Designing a nanobody against a YtkA-like protein

The target is a YtkA-like domain-containing protein from Chloroflexota, possibly just one domain of it, and the binder is a 124-residue nanobody.

Target sequence: MTMDLFFPEDLTPRAAPEETRITELHAEPHPDRSRVRVNMEITPFQTRPYVDITLTDADGNEIATTSFVEPMTWKLEFTLHIRGKADPAGAYRLEARLYYPEGPAAEPVSYEFEIPKAE

Starting nanobody: QVKLEESGGGLVQAGGSLRLSCAASERIFVKRSNAWFRQAPGAEREFVAVISGFGDRTYYADSVKGRFTISRDNAKVTVYLQMNNLKREDTAVYFCAVPRSNIYPYFGDSADYWGQGTQVTVSS

Co-folded model of the target and the binder:
């Protein structure tokens, strides 16, 4: 047997659009209480999806949004800024919606977290 | 530490109803997700229902959708599970919990706090 000629990318199973999901979503507030680091993981995909991200506070106010249009990777790390609040302390909901514009949409996922009061 | 105390379990005939309550010792409980899990004899503990930390979203295991309703009274620091049209398969010890994972609608069976459980027995 001379050898198997598979490239590393061929070893990663990839999901079709109908099976592509957000599999991890969480947020870490920065110690300065004005930023939140988000980590998101997506099923390794055959086709690059769209992902819309919304951050809301406990009163339902939209605090931040961002979108990923056909990201090149399925592990993403990004920062959201808390603006428009004199005191950022409180509860927040991060919501992510993965979809294909002319194709399927996954059920939205959310992650709830708190920003602590200042010391 | 948050202490969770379930009540409202008992013996009920199939097709009947029960309402479980879970009272908590700390107000932080109403700022967190609150969930019900159950464990039948010889089975692994399974997710039943959860209410989000904001209280505005609920999720259910497929086996109980349409029959069970989770709700919360923040003033009483209490979460409820209304169980209608009970089946023999619903026989289990029911636990209330504060789940560790906050990614909705997907939940593991790990939690920061667990109650001691209340027995629900559904007879034919």
């Amino acid at each position: 047997m001379t050898m198997d000629l598979f490239f590393p990318e061929d070893l990663t199973p990839r999901a079709a659009p109908e099976e592509t999901r957000i599999t991890e979503l969480h947020a870490e507030p920065h110690p300065d209480r004005s930023r939140v680091r988000v980590n998101m993981e997506i099923t390794p995909f055959q086709t690059r999806p769209y992902v819309d991200i919304t951050l809301t506070d406990a009163d339902g106010n939209e605090i931040a949004t961002t979108s990923f249009v056909e990201p090149m990777t399925w592990k993403l790390e990004f920062t959201l800024h808390i603006r428009g609040k004199a005191d950022p302390a409180g509860a927040y909901r991060l919501e992510a919606r993965l979809y294909y514009p002319e194709g399927p949409a996954a059920e939205p996922v959310s992650y709830e977290f708190e920003i602590p009061k200042a010391e | 530490q948050v202490k969770l105390e379930e009540s409202g379990g008992g013996l009920v005939q199939a097709g009947g109803s029960l309402r479980l309550s879970c009272a908590a010792s700390e107000r932080i409980f109403v700022k967190r997700s609150n969930a019900w899990f159950r464990q039948a004899p010889g089975a692994e503990r399974e997710f039943v229902a959860v209410i989000s930390g904001f209280g505005d979203r609920t999720y259910y295991a497929d086996s109980v959708k349409g029959r069970f309703t989770i709700s919360r009274d923040n003033a009483k620091v209490t979460v409820y599970l209304q169980m209608n049209n009970l089946k023999r398969e619903d026989t289990a010890v029911y636990f209330c919990a504060v789940p560790r994972s906050n990614i909705y609608p997907y939940f593991g069976d790990s939690a920061d706090y667990w109650g001691q459980g209340t027995q629900v027995t559904v007879s034919s």

The site lies mostly on target strands, around Thr23 to Leu25, Ala91 to Glu95 and Val109 to Glu114, and meets mainly the nanobody's CDR2 and CDR3 loops. Numbering is sequential along each chain and follows no antibody scheme. All structures here are computed models, and all outcomes are predictions drawn from them. Each mutant is compared with its parent, the best design so far, and every substitution is in the nanobody.

Q: Phe54 in CDR2 rests against target Asp57, Ala58, Ala91, Tyr92, Arg93 and Glu112. What does Phe54 to Trp do?

A: The mutant ranks lower, so Phe stays. Its placement on the target is uncertain, but the larger ring may fit this space poorly.

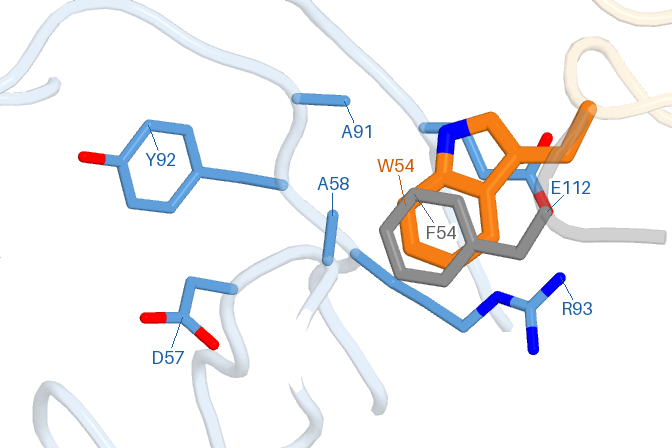
Phe54 to Trp, with the old side chain gray, the new one orange and target residues, including Ala91, Tyr92 and Arg93, blue. These views use one predicted model apiece and draw its polar contacts as dashes; a bond that most other predictions lack is treated as absent in the text.

Q: The backbone of Gly53 in CDR2 hydrogen-bonds to target Glu112. How does Gly53 to Ala fare?

A: Predicted binding is essentially unchanged, and the parent is kept. Ala retains the bond, and both it and binder Asn102 now lean on Glu112, to no evident benefit.

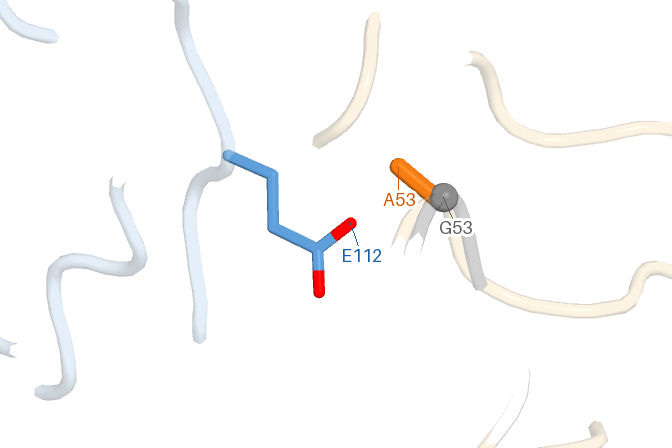
Gly53 to Ala beside target Glu112.

Q: In CDR3, Arg100 has no lasting target contact, while Tyr104 lies against target Ser110 and Glu112, pairing backbones with the first and hydrogen-bonding to the second. What happens when Gly53 to Trp, Arg100 to Lys and Tyr104 to Trp are combined?

A: The mutant comes out ahead in the prediction and becomes the parent. Trp53 keeps the backbone bond and spreads over target Ala91, Glu112, Phe113 and Glu114. Lys100 finds no steady partner, and Trp104 retains only the backbone pairing. The surface covered by Trp53 is a plausible cause, but this mutant cannot separate the three substitutions.

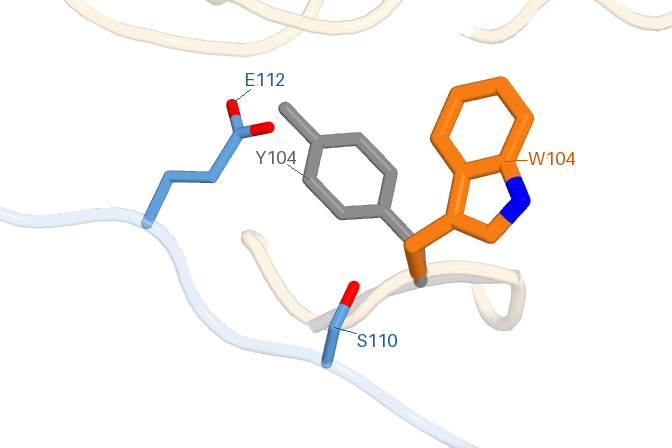
Tyr104 to Trp beside target Ser110 and Glu112.

Q: Trp104 holds target Ser110 through its backbone alone. What about Trp104 to Phe?

A: Predicted binding is much stronger, and Phe104 is carried forward. Its backbone bond persists, and binder Ile103 gains target Thr23, while Trp53, Phe54 and Arg57 lose contacts with target Ala91, Ala58 and Ser110, respectively. These shifts do not readily explain so large a gain.

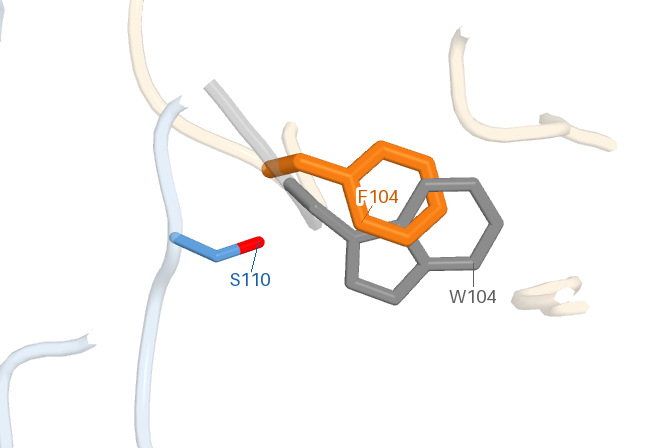
Trp104 to Phe beside target Ser110.

Q: Trp53 now covers target Glu112, Phe113 and Glu114. What follows from Trp53 to Asn?

A: The mutant ranks far lower. Asn hydrogen-bonds to the Glu112 backbone, but the ring's packing is gone, and among other shifts binder Lys31 loses a salt bridge to target Glu114. New hydrogen bonds elsewhere apparently cannot replace the broad ring.

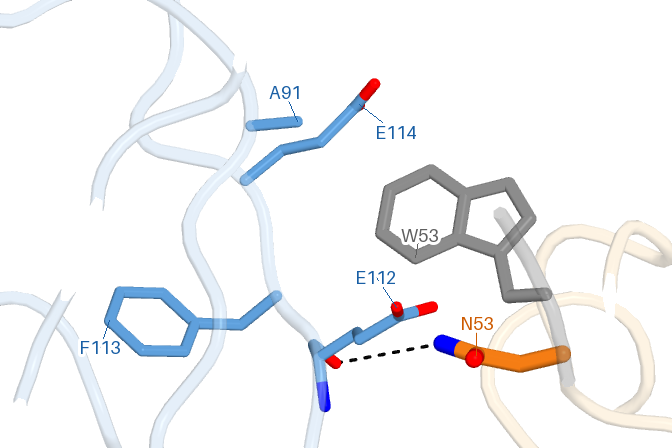
Trp53 to Asn near target Ala91, Glu112, Phe113 and Glu114.

Q: Ile103 in CDR3 touches target Thr23, Glu24, Leu25 and Val109. How does Ile103 to Phe compare?

A: It is expected to enhance affinity, and this mutant becomes the parent. Phe keeps those contacts and reaches target Ile22, probably covering the patch more fully. Binder Trp53 also regains target Ala91, and binder Asn102 gains a hydrogen bond to the target's Glu112 backbone.

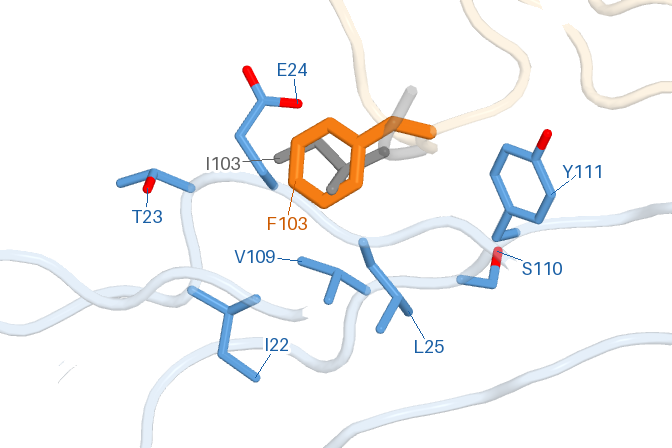
Ile103 to Phe among target Ile22 to Leu25 and Val109 to Tyr111.

Q: Phe54 sits against target Ala91, Tyr92, Arg93 and Glu112. What does Phe54 to Val do?

A: The mutant is predicted to bind much more weakly. Val keeps the packing and a backbone hydrogen bond with Glu112, but seems too short to reach the neighbouring strand.

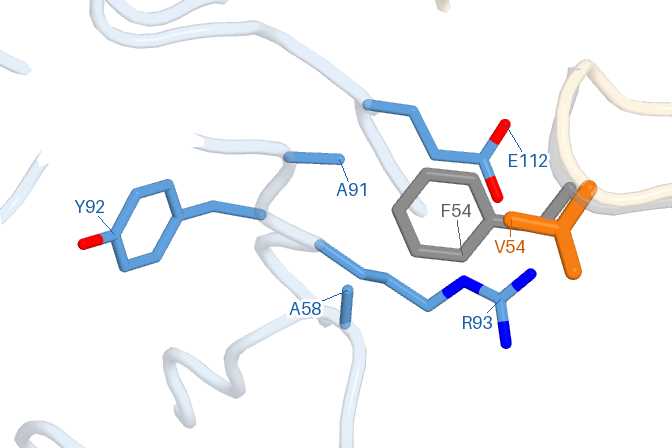
Phe54 to Val near target Ala91, Tyr92, Arg93 and Glu112.

Q: Trp53 spans target Ala91 and Glu112 through Glu114. What is the effect of Trp53 to His?

A: It comes out far behind in the prediction. His keeps Glu112 and Glu114 but loses Ala91 and Phe113, suggesting that the ring must be large enough to reach these nonpolar residues.

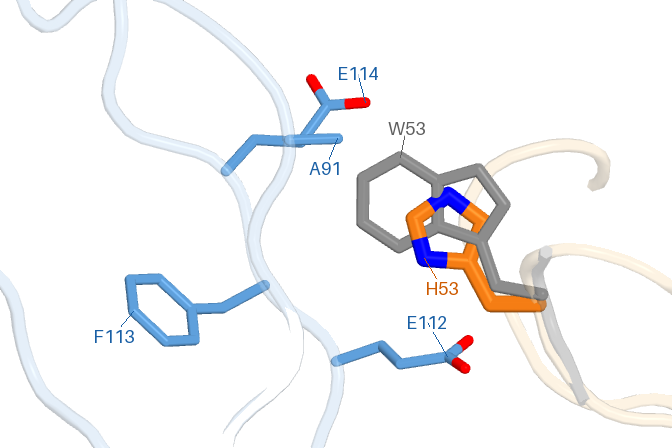
Trp53 to His near target Ala91, Glu112, Phe113 and Glu114.

Q: The ring of Phe54 touches both target Arg93 and Glu112. How does Phe54 to Arg fare?

A: Predicted binding is far weaker, and no reliable bound arrangement emerges. Losing the ring and bringing a positive charge near Arg93 may both contribute.

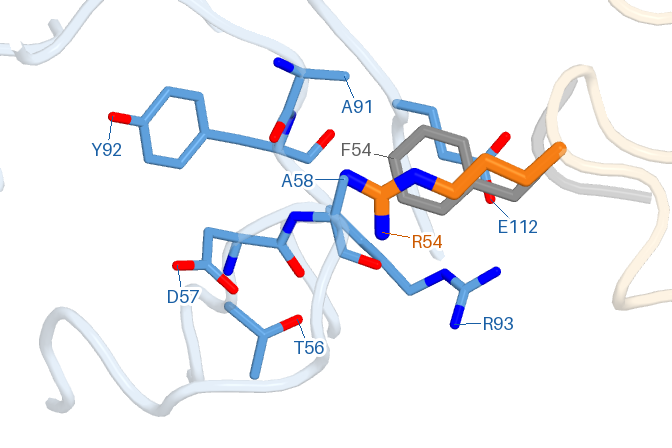
Phe54 to Arg, overlaid on the parent's complex, near target Asp57, Arg93 and Glu112.

Q: Asn102 in CDR3 lies against target Tyr111 and hydrogen-bonds to the Glu112 backbone. What about Asn102 to Ser?

A: This is expected to reduce affinity sharply. Ser still touches Tyr111 but loses the hydrogen bond, probably because its shorter side chain cannot reach.

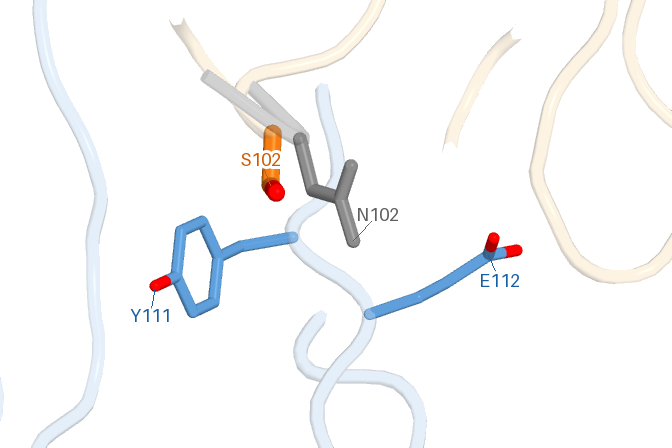
Asn102 to Ser beside target Tyr111 and Glu112.

Q: Ser52 in CDR2 only grazes target Arg93 and Glu112. What does Ser52 to Asp do?

A: The mutant ranks far lower and cannot be placed with confidence. Repulsion from target Glu112, already close to binder Asp56, may outweigh any attraction to Arg93.

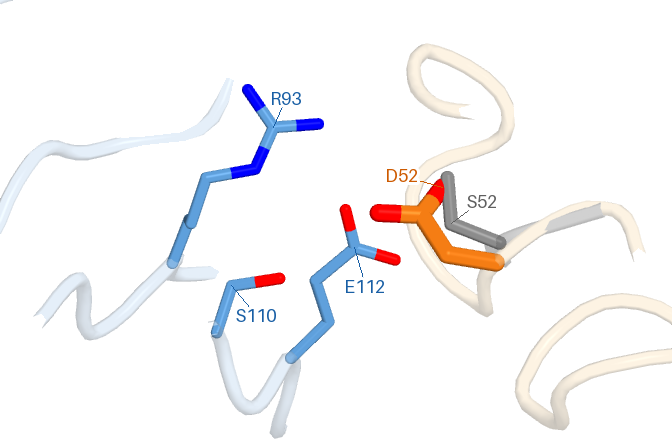
Ser52 to Asp, overlaid on the parent's complex, near target Arg93, Ser110 and Glu112.

Q: Asn102 offers a polar amide beside target Tyr111 and Glu112. How does Asn102 to Val compare?

A: Much weaker binding is predicted, with no dependable model of the complex. Val's branched, nonpolar side chain cannot hydrogen-bond, which may account for the loss.

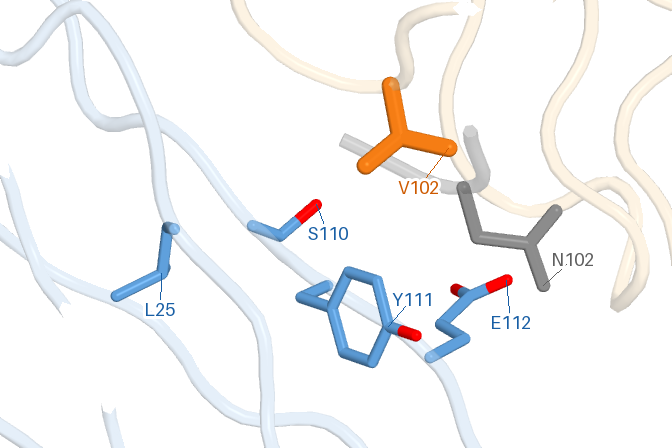
Asn102 to Val, overlaid on the parent's complex, near target Leu25, Tyr111 and Glu112.

Q: Phe104 pairs its backbone with target Ser110. What happens with Phe104 to Tyr, which restores the starting residue?

A: The mutant comes out far behind in the prediction. Tyr keeps the pairing and both touches and hydrogen-bonds to target Glu112, while binder Asn102 and Pro105 also gain contacts. The contacts do not explain the drop, though stripping water from the hydroxyl and the carboxylate might cost more than their bond returns.

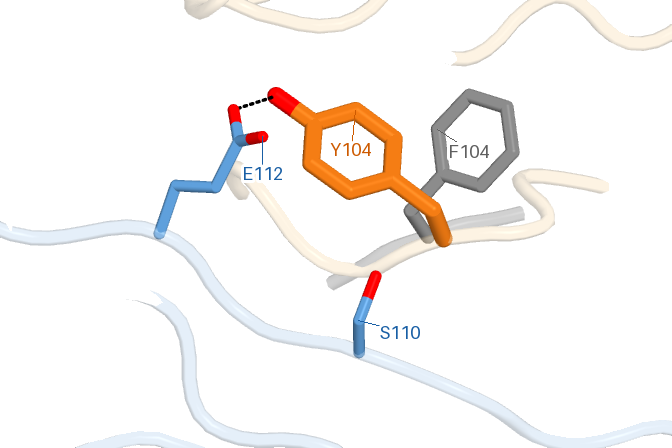
Phe104 to Tyr beside target Ser110 and Glu112.

Q: Asn102 adjoins the target's aromatic Tyr111. What follows from Asn102 to Tyr?

A: Affinity is expected to fall steeply. The new contacts are uncertain, but the long ring probably cannot reproduce Asn's bond to the target backbone.

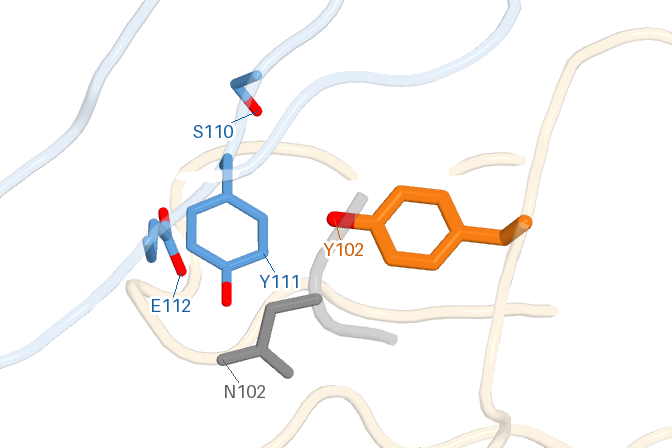
Asn102 to Tyr, overlaid on the parent's complex, near target Ser110, Tyr111 and Glu112.

Q: Ser52 and Phe54 border target Arg93 and Glu112, and Asn102 meets Tyr111 and Glu112. What do Ser52 to Arg, Phe54 to Lys and Asn102 to Leu do together?

A: The mutant ranks far lower, and its binding geometry is unresolved. It removes a ring and an amide while adding positive charges near Arg93, so no single substitution can be blamed.

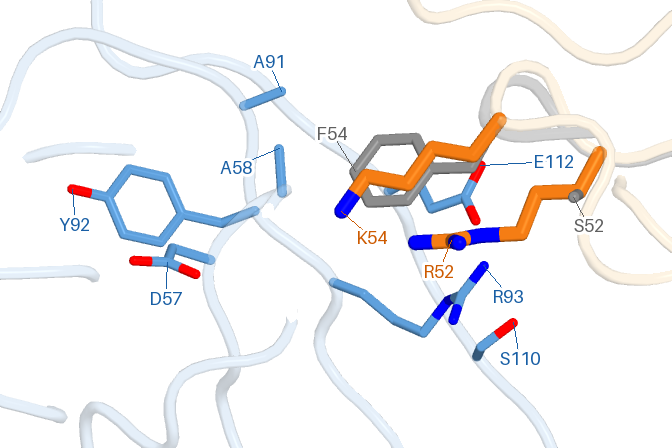
Phe54 to Lys and Ser52 to Arg, overlaid on the parent's complex, near target Tyr92, Arg93 and Glu112.

Q: In CDR2, Asp56 and Arg57 form salt bridges with target Arg93 and Glu95, respectively, while Phe104 in CDR3 bonds to target Ser110. What about combining Asp56 to Ser, Arg57 to Lys and Phe104 to Ala?

A: Predicted binding is far weaker, and the model settles on no trustworthy placement. Losing the Asp56 charge or the Phe104 ring could matter, as could Lys's different reach, but their shares are unknown.

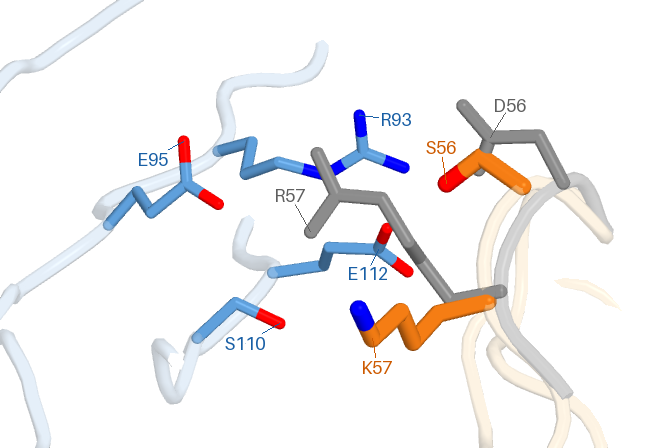
Arg57 to Lys and Asp56 to Ser, overlaid on the parent's complex, near target Arg93 and Glu95.

Q: Asn102 sits along the target strand at Tyr111 and Glu112. How does Asn102 to Trp fare?

A: The mutant is predicted to bind much more weakly, with no clear bound position. Since small, branched and aromatic replacements all rank lower, Asn's particular length and hydrogen bonding seem to matter.

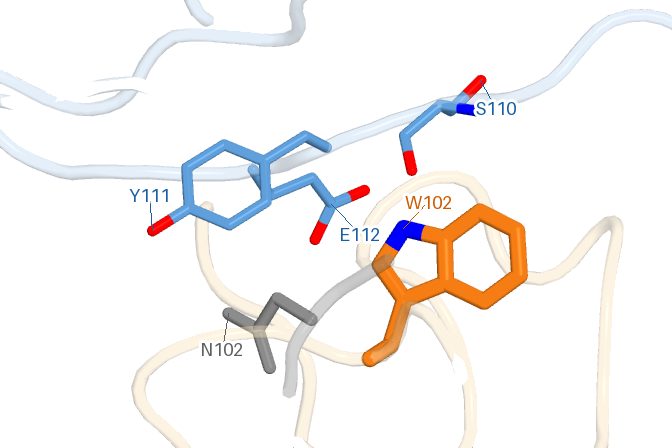
Asn102 to Trp near target Ser110, Tyr111 and Glu112.

The best design overall carries Gly53 to Trp, Arg100 to Lys, Ile103 to Phe and Tyr104 to Phe. It ranks far higher than the start, and its interface is modelled with confidence.

Final sequence: QVKLEESGGGLVQAGGSLRLSCAASERIFVKRSNAWFRQAPGAEREFVAVISWFGDRTYYADSVKGRFTISRDNAKVTVYLQMNNLKREDTAVYFCAVPKSNFFPYFGDSADYWGQGTQVTVSS

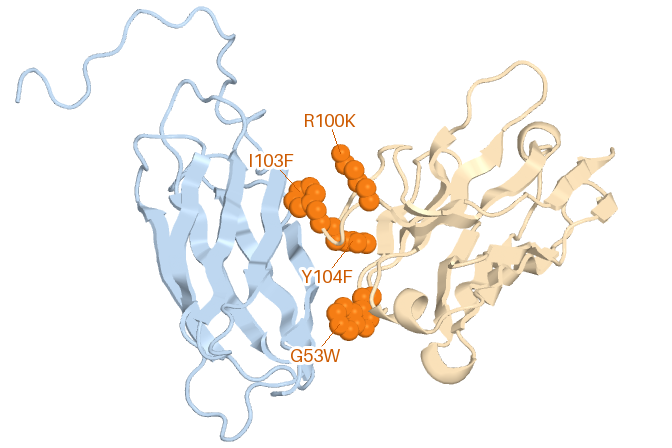
The final complex, with the target pale blue, the nanobody pale orange and side chains that differ from the start as orange spheres.

The predictions favor aromatic rings sized to each patch: binder Trp53 over target Ala91 and Glu112 through Glu114, Phe54 against target Ala91 through Arg93, and Phe103 across target Ile22 through Leu25 and Val109. They also favor Asn102 bonding to the target's Glu112 backbone, and Phe over Tyr or Trp at binder position 104, whose backbone pairs with target Ser110. Binder Lys31, Asp56 and Arg57 add salt bridges to target Glu114, Arg93 and Glu95, respectively, though neither they nor Lys100 are tested alone.

The predictions argue against shrinking the nanobody's Trp53, replacing Phe54 with a smaller, larger or positively charged side chain, putting Asp at position 52, or exchanging Asn102. Extra polar contacts are not enough by themselves to raise predicted affinity, as Tyr at position 104 shows.